Scientist: How does an antibody hold a surface where greasy side chains sit among charged ones? The site on this DUF6626 family protein from Azospirillum mixes valines and leucines with arginines, a glutamate and a histidine, spread over helices and loops.

The target sequence is MIAVKTYNILLNVGVCSTQAEFSRNWLGASDRYFSFLLATGRDPHMTALMGLAARLERLTDHLSIDTRFTKQAQIFSNLVDEMWDHMRARAVATTPKRRGGKSTQDALPAARPRSAACTTA

The starting antibody Fv is VH: EVQLVQSGAELKKPGESLKISCKASGYSFTSLIIVWVRQMPGEGLEWMGSILFGQDLKRYSLSFEGRVTFSVDKSTTTAYLQWSSLKVSDSAIYYCARAPQYGPFEDESSPWGQGTLVTVSS VL: DIVMTQSPSSLSASVGDRVTITCRASQSVSKYLNWYQQKPGKAPKVLIYAASKLQSGIPSRFSGSGSGSHFTLTISSLQPEDFATYYCQEDHKLLRSTFGQGTKVEIK

Here is the predicted structure of the unmutated complex.
Amino acid sequence: MIAVKTYNILLNVGVCSTQAEFSRNWLGASDRYFSFLLATGRDPHMTALMGLAARLERLTDHLSIDTRFTKQAQIFSNLVDEMWDHMRARAVATTPKRRGGKSTQDALPAARPRSAACTTA
Amino acid sequence: EVQLVQSGAELKKPGESLKISCKASGYSFTSLIIVWVRQMPGEGLEWMGSILFGQDLKRYSLSFEGRVTFSVDKSTTTAYLQWSSLKVSDSAIYYCARAPQYGPFEDESSPWGQGTLVTVSS
Amino acid sequence: DIVMTQSPSSLSASVGDRVTITCRASQSVSKYLNWYQQKPGKAPKVLIYAASKLQSGIPSRFSGSGSGSHFTLTISSLQPEDFATYYCQEDHKLLRSTFGQGTKVEIK
Repeated sequence: MIAVKTYNILLNVGVCSTQAEFSRNWLGASDRYFSFLLATGRDPHMTALMGLAARLERLTDHLSIDTRFTKQAQIFSNLVDEMWDHMRARAVATTPKRRGGKSTQDALPAARPRSAACTTA
Repeated sequence: EVQLVQSGAELKKPGESLKISCKASGYSFTSLIIVWVRQMPGEGLEWMGSILFGQDLKRYSLSFEGRVTFSVDKSTTTAYLQWSSLKVSDSAIYYCARAPQYGPFEDESSPWGQGTLVTVSS
Repeated sequence: DIVMTQSPSSLSASVGDRVTITCRASQSVSKYLNWYQQKPGKAPKVLIYAASKLQSGIPSRFSGSGSGSHFTLTISSLQPEDFATYYCQEDHKLLRSTFGQGTKVEIK
């Protein structure tokens, strides 16, 4: 799970200390959200993934010029790319008419262009 | 040619609030890490926490979390250290410092501010 | 948290002496260990960063060595202006840091 890998690297870098802190400050959710994801094996909601990707992009910019964290910067850059690719694929695959009668899957975000544009829900 | 200039000495009573400043000059402030350090009378240096200016990312030591607040004003390139309710045990010299750099900026200086003496007495 | 332990806590020395101060970390900090000098009433200043790199403007009589959990600061020939307190400090994690307790170098 992308969120677990991200959490463990943030602990290693030293910018996160607890699961509750990761939920609040990195996923933008209530204190127990990350522990809930761990217990259920579920992926984060799209809005949580978008927030995480955006916060990681900002941190990665700083880490990319710090030789202590060159490896972590590359891993985060790759994870950010994975997060955006995953969110785009999920947005395209979930159309209400394709699912017939089921709850609409999340049509919330307009896909962000990969290189520059802000994320839309 | 980085400089860190701290606000002047403070004489306070227990229970009063206080906000002291550390003005940075001579940098691109998107990469600036400011470290806050306490030195109690006759004692060594104690890390209080750090803040990354451009990303508004901060970490406190366990001893200071919940006791102090770090903040920044990007328009004036100033970092702040704040107490909501001072104790006599907060009497110390407080330094801000630029963290050493590891990479293309490692040749730049890592200066310390001159220190702010805080005296809390009844 | 990491514990940083300096040895000795104080020493007396004469001008011209070779002085060695050690710093031990409770876990590996790789090479991310810095040395500071502080004189009474003054702010600390960086002498050595990244275990062995001499800060610009610092005399070559100061040198640092070590990696992992054991580090040394050496002053090859002590000068009158070197009587001060010396601190090691690790910063192997972003936005986190730990200082050693300090070593006071006094005139014998």

Colleague: It has to cover the nonpolar patches without burying a charge that lacks a partner. All the structures and outcomes here are computed, so they are plausible but unmeasured. Numbering is sequential along each chain, and antibody residues carry VH or VL.

Scientist: Take VH L52I. The leucine, in CDR-H2, rests against target H62. Is it worth making?

Colleague: Not for binding; little difference is expected. Isoleucine still meets H62, probably because it offers the same nonpolar bulk. The starting sequence remains the working design.

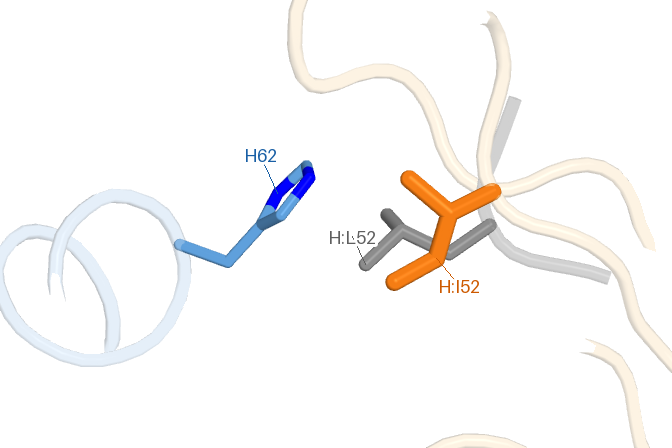
VH L52I beside target H62, with the old side chain gray, the new one orange and target residues blue. Throughout, dashed lines are the polar contacts of just the one model drawn; the discussion ignores those that don't recur across predictions.

Scientist: Next come VH Q55D, VL D91S and VL K93G. VH Q55 lies against target R58. In CDR-L3, VL D91 makes a backbone hydrogen bond with target R68, and VL K93 covers target V13 and G14. Does the set improve or spoil binding?

Colleague: It is predicted to spoil it badly, and no reliable placement emerges. Removing an acid near R68 could hurt, as could glycine loosening the loop, but the changes can't be separated.

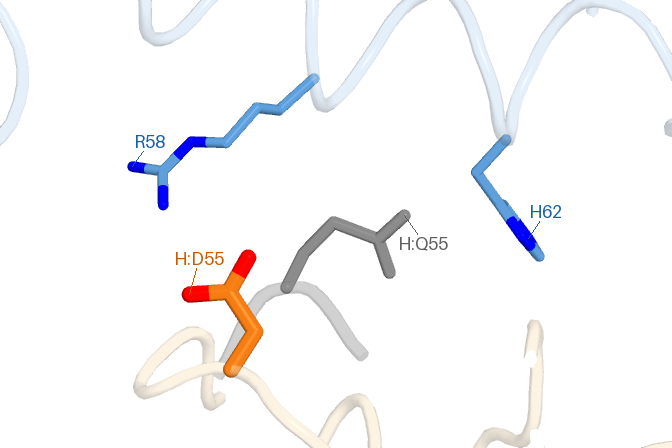
VH Q55D with target R58 and H62, the variant overlaid on the earlier pose.

Scientist: Consider VL Y32R. This CDR-L1 tyrosine leans on target R68. Does the change raise, lower or preserve binding?

Colleague: It lowers predicted binding sharply, leaving the docking uncertain. An aromatic ring is a good neighbour for arginine's flat, positive end, whereas another arginine probably repels it.

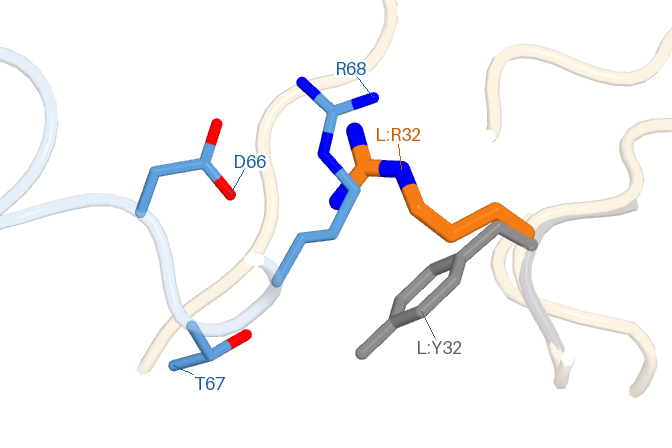
VL Y32R near target D66, T67 and R68, superimposed on the earlier pose.

Scientist: In CDR-H3, VH Y102 hydrogen-bonds with target T67 and lies against R68, while VH G103 grazes target I65 and T67. VL R96 contacts target G14. Would VH Y102R, VH G103R and VL R96K destabilise the complex?

Colleague: Yes, likely by a lot. There is no trustworthy pose to inspect. Extra positive charge near R68 is a reasonable suspect, though crowding at the former glycine or the swap to lysine could contribute.

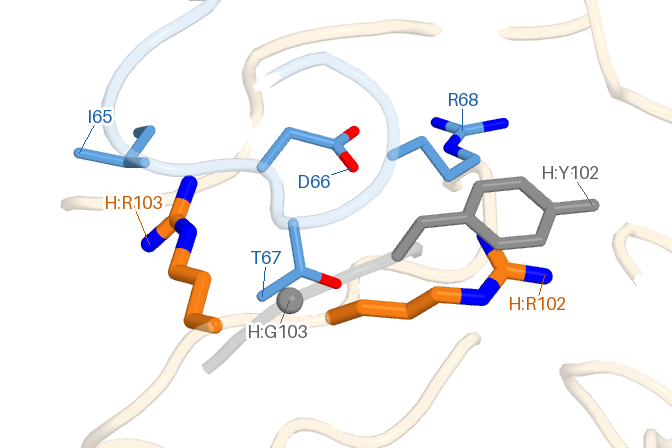
VH Y102R and G103R with target I65, D66, T67 and R68.

Scientist: Back to the leucine against target H62. Is VH L52V worthwhile?

Colleague: Probably not; binding is predicted to fall. Valine keeps no lasting contact with the target. It is one carbon smaller than leucine or isoleucine, so it seems to lack the reach.

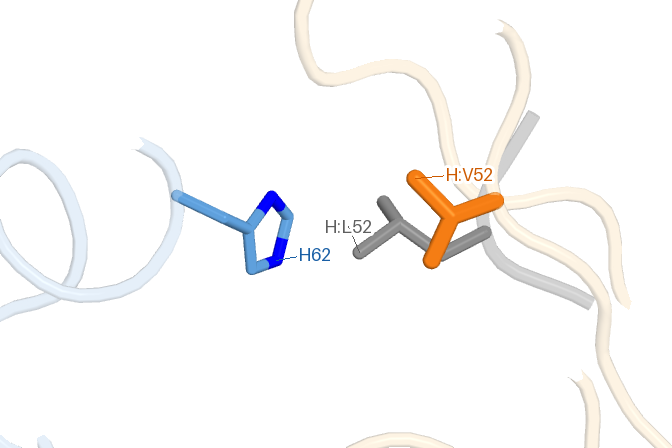
VH L52V beside target H62.

Scientist: What do VL Y32M, D91E and K93L do to binding? The first two original residues meet target R68, and the lysine meets target V13 and G14.

Colleague: They are expected to weaken it greatly, and the antibody finds no convincing position. Methionine gives up the aromatic face, glutamate pushes the acid farther out, and leucine drops a charge. Any of these might matter.

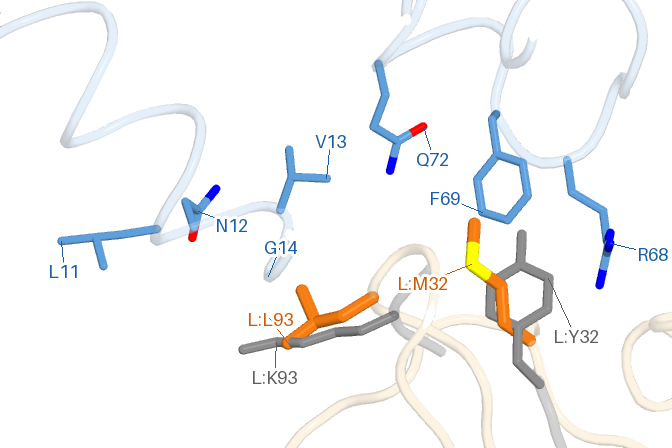
VL K93L and Y32M amid target residues including V13, G14, R68 and F69.

Scientist: Consider VH I33G, L52H and R59S. VH I33, in CDR-H1, and VH L52 both touch target H62. VH R59, in CDR-H2, lies on target V15, hydrogen-bonds to S17 and forms a salt bridge with E21. Which way does binding go?

Colleague: Down, by prediction. The new histidine still meets H62, but glycine loses contact, and serine only brushes target G14. Losing arginine's long reach and charge pairing is a plausible cause, though it isn't isolated.

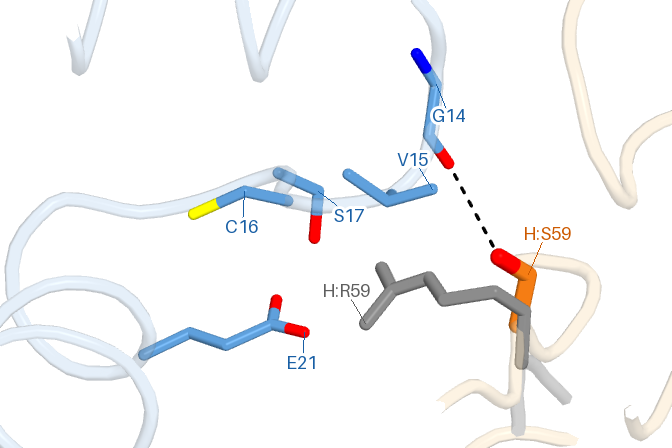
VH R59S with target G14, V15, C16, S17 and E21.

Scientist: Would VH I33N alone, replacing that isoleucine against target H62, destabilise the complex?

Colleague: No, stability likely stays about the same. Asparagine makes no steady contact, which suggests the isoleucine's touch contributes little. The working design is still the starting one.

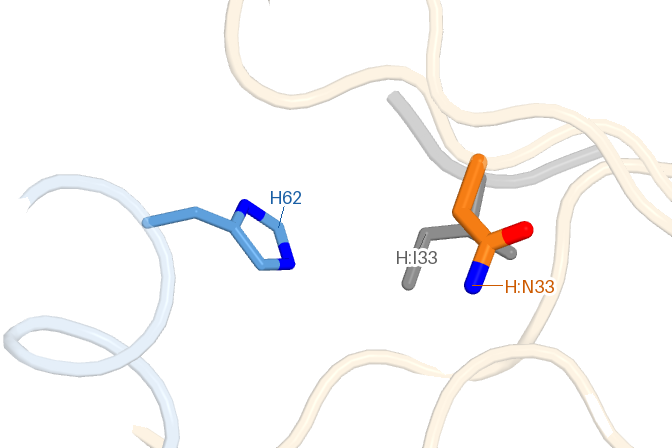
VH I33N near target H62.

Scientist: And VH Q55S, where the glutamine rests on target R58? Is it worth it?

Colleague: Not for binding, which is predicted to stay roughly level. The shorter serine hardly reaches R58, so glutamine's contact there appears to be worth little.

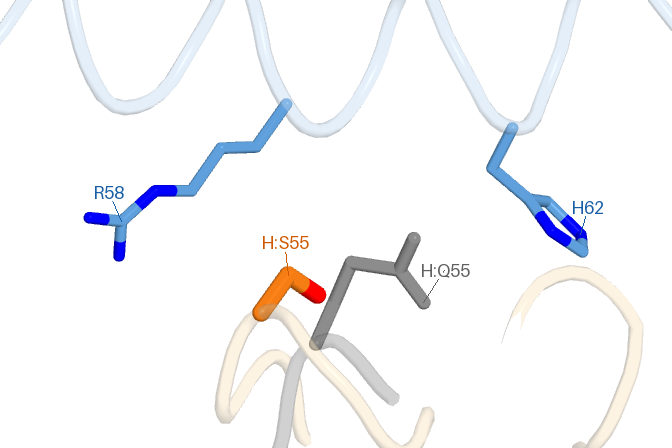
VH Q55S with target R58 and H62.

Scientist: Now VH L52F, VL Y32R and VL L94R. VH L52 touches target H62, and VL Y32 touches target R68. VL L94, in CDR-L3, nestles among target V13, V15, H62 and F69, with a hydrogen bond between its backbone and V13's. Do these help or harm?

Colleague: The prediction is severe harm, with no dependable binding arrangement. A charge in that largely nonpolar pocket looks costly, but VL Y32R alone already gives a similar result, so the other changes can't be judged.

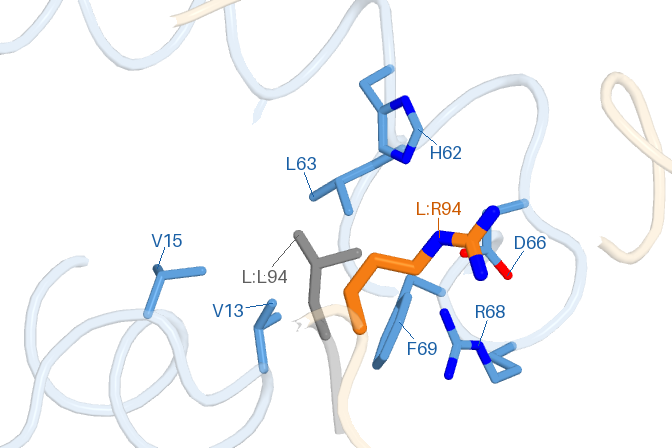
VL L94R overlaid on the earlier pose, among target residues including V13, V15, H62 and F69.

Scientist: Consider VH I33L, Y102H and G103L. The isoleucine meets target H62, the tyrosine engages target T67 and R68, and the glycine skims target I65 and T67. Is binding raised, lowered or preserved?

Colleague: Lowered, in the model. VH L33 scarcely meets H62, but VH H102 keeps the tyrosine's contacts, VH L103 settles against I65, and VH P104 gains contact with T67. Those contacts don't explain the decline. Replacing glycine might strain the loop.

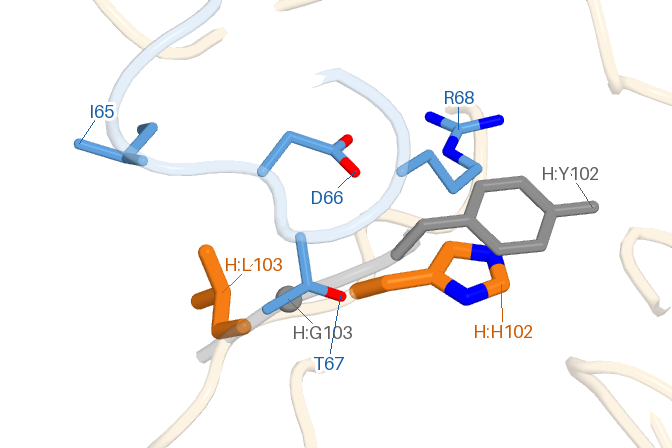
VH Y102H and G103L with target I65, D66, T67 and R68.

Scientist: VH P104, in CDR-H3, sits against target I65. Would VH P104V destabilise the complex?

Colleague: Yes, it likely would. Valine holds no steady contact, the antibody shifts, and VH R59 comes off target V15. Proline's ring restricts the backbone, so it may be setting the loop's shape.

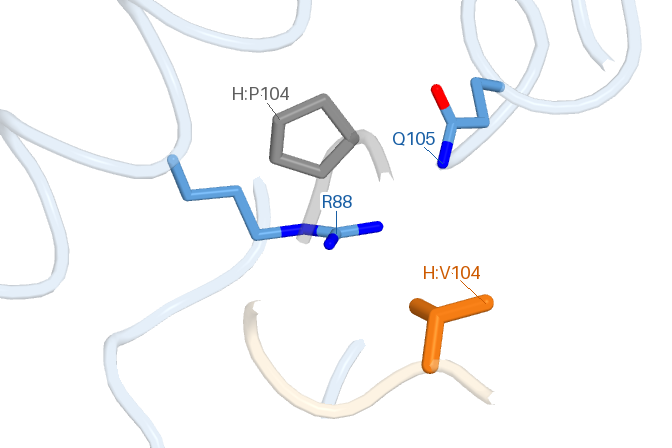
VH P104V with target R88 and Q105, the old binder superimposed on the new pose.

Scientist: What about VH Y102H by itself, at the tyrosine that hydrogen-bonds with target T67 and leans on R68? Worth it?

Colleague: Probably, yes. A gain in binding is predicted, and this becomes the working design. Histidine keeps the backbone-to-backbone bond with T67 and the contact with R68, but loses the other hydrogen bonding to T67. VL L95 now meets target V15, while VH R59 leaves it. The contacts don't clearly explain the gain, but the result suggests the earlier trouble with this histidine involved VH I33L or G103L.

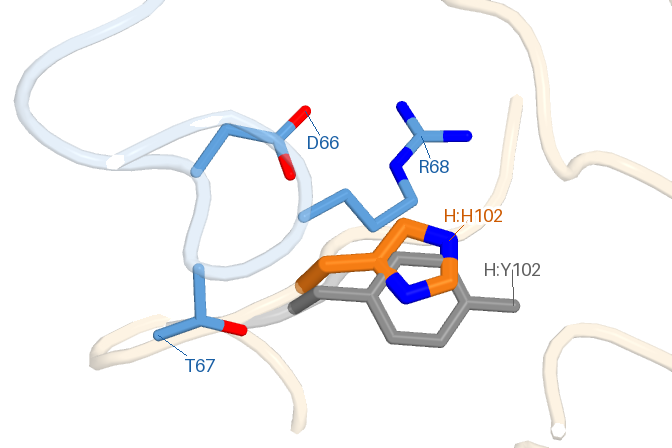
VH Y102H with target D66, T67 and R68.

Scientist: On that design, take VH Q55M, A99E and H102Y. The glutamine touches target R58, the alanine in CDR-H3 has no regular contact, and the histidine meets target T67 and R68. Does binding improve or suffer?

Colleague: It is predicted to improve, so all three carry into the working design. VH M55 spreads across target R58, L59 and H62. VH E99 lies against R68 and forms a salt bridge with it, as VL D91 now does too. VH Y102 restores the earlier bonding to T67.

Elsewhere, VH R59 regains target V15 and VH Q101 reaches target I65, while VH P104 and F105 lose their packing against I65 and VL K93 leaves target G14. Flexible nonpolar cover for the helix and charge pairing for R68 are both likely reasons, but neither is tested alone.

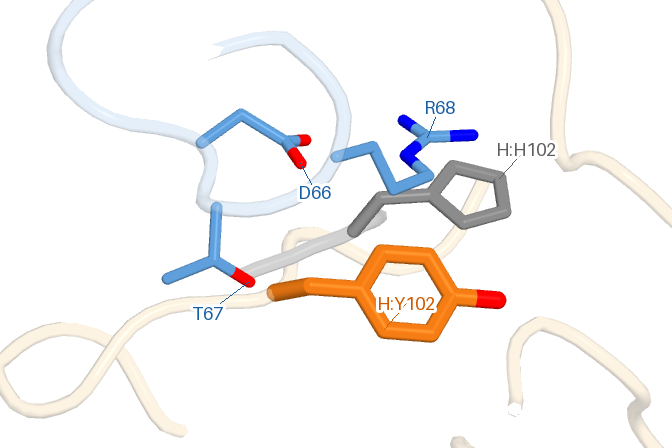
VH H102Y with target D66, T67 and R68.

Scientist: Consider VH P104D, VL S52D and VL H92D. The proline now only grazes target T67, the CDR-L2 serine has no steady contact, and the histidine brushes target R68 and F69. What happens to binding?

Colleague: It is expected to drop, so these changes aren't kept. No new aspartate pairs with R68: VL D92 just skims F69, and the others make no lasting contact. VH R59 moves toward target G14, losing V15 and its salt bridge with E21. Losing the proline may again disturb the fit, though the blame can't be assigned.

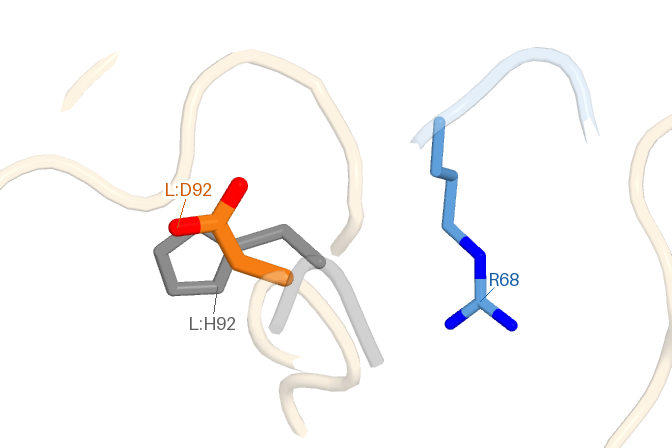
VL H92D near target R68.

Scientist: Which design comes out best overall?

Colleague: The one with VH Q55M and A99E, and tyrosine back at VH 102. Its predicted binding is far better than the start's, with moderate confidence in the interface.

Its sequence is VH: EVQLVQSGAELKKPGESLKISCKASGYSFTSLIIVWVRQMPGEGLEWMGSILFGMDLKRYSLSFEGRVTFSVDKSTTTAYLQWSSLKVSDSAIYYCAREPQYGPFEDESSPWGQGTLVTVSS VL: DIVMTQSPSSLSASVGDRVTITCRASQSVSKYLNWYQQKPGKAPKVLIYAASKLQSGIPSRFSGSGSGSHFTLTISSLQPEDFATYYCQEDHKLLRSTFGQGTKVEIK

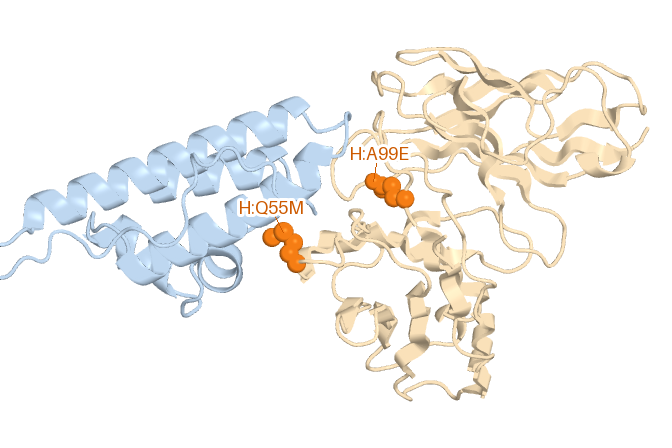
The final complex, target pale blue and binder pale orange, with side chains that differ from the start as orange spheres.

Scientist: So what does this target want from a binder?

Colleague: The predictions favor surrounding target R68 with rings and acids: tyrosine at VL 32, tyrosine or histidine at VH 102, whose backbone bonds to target T67, and acids at VH 99 and VL 91. Along the helix bearing target R58, L59 and H62, they favor nonpolar reach, with leucine or isoleucine at VH 52 and, alongside the VH 99 glutamate, methionine at VH 55. The best model also keeps VL L94 against target V15, L63 and F69, and VH R59 paired with target E21, though neither is changed in isolation. VH 33 tolerates asparagine.

They argue against positive charge beside R68, shortening VH 52, replacing VH P104, and adding acids that have no partner within reach.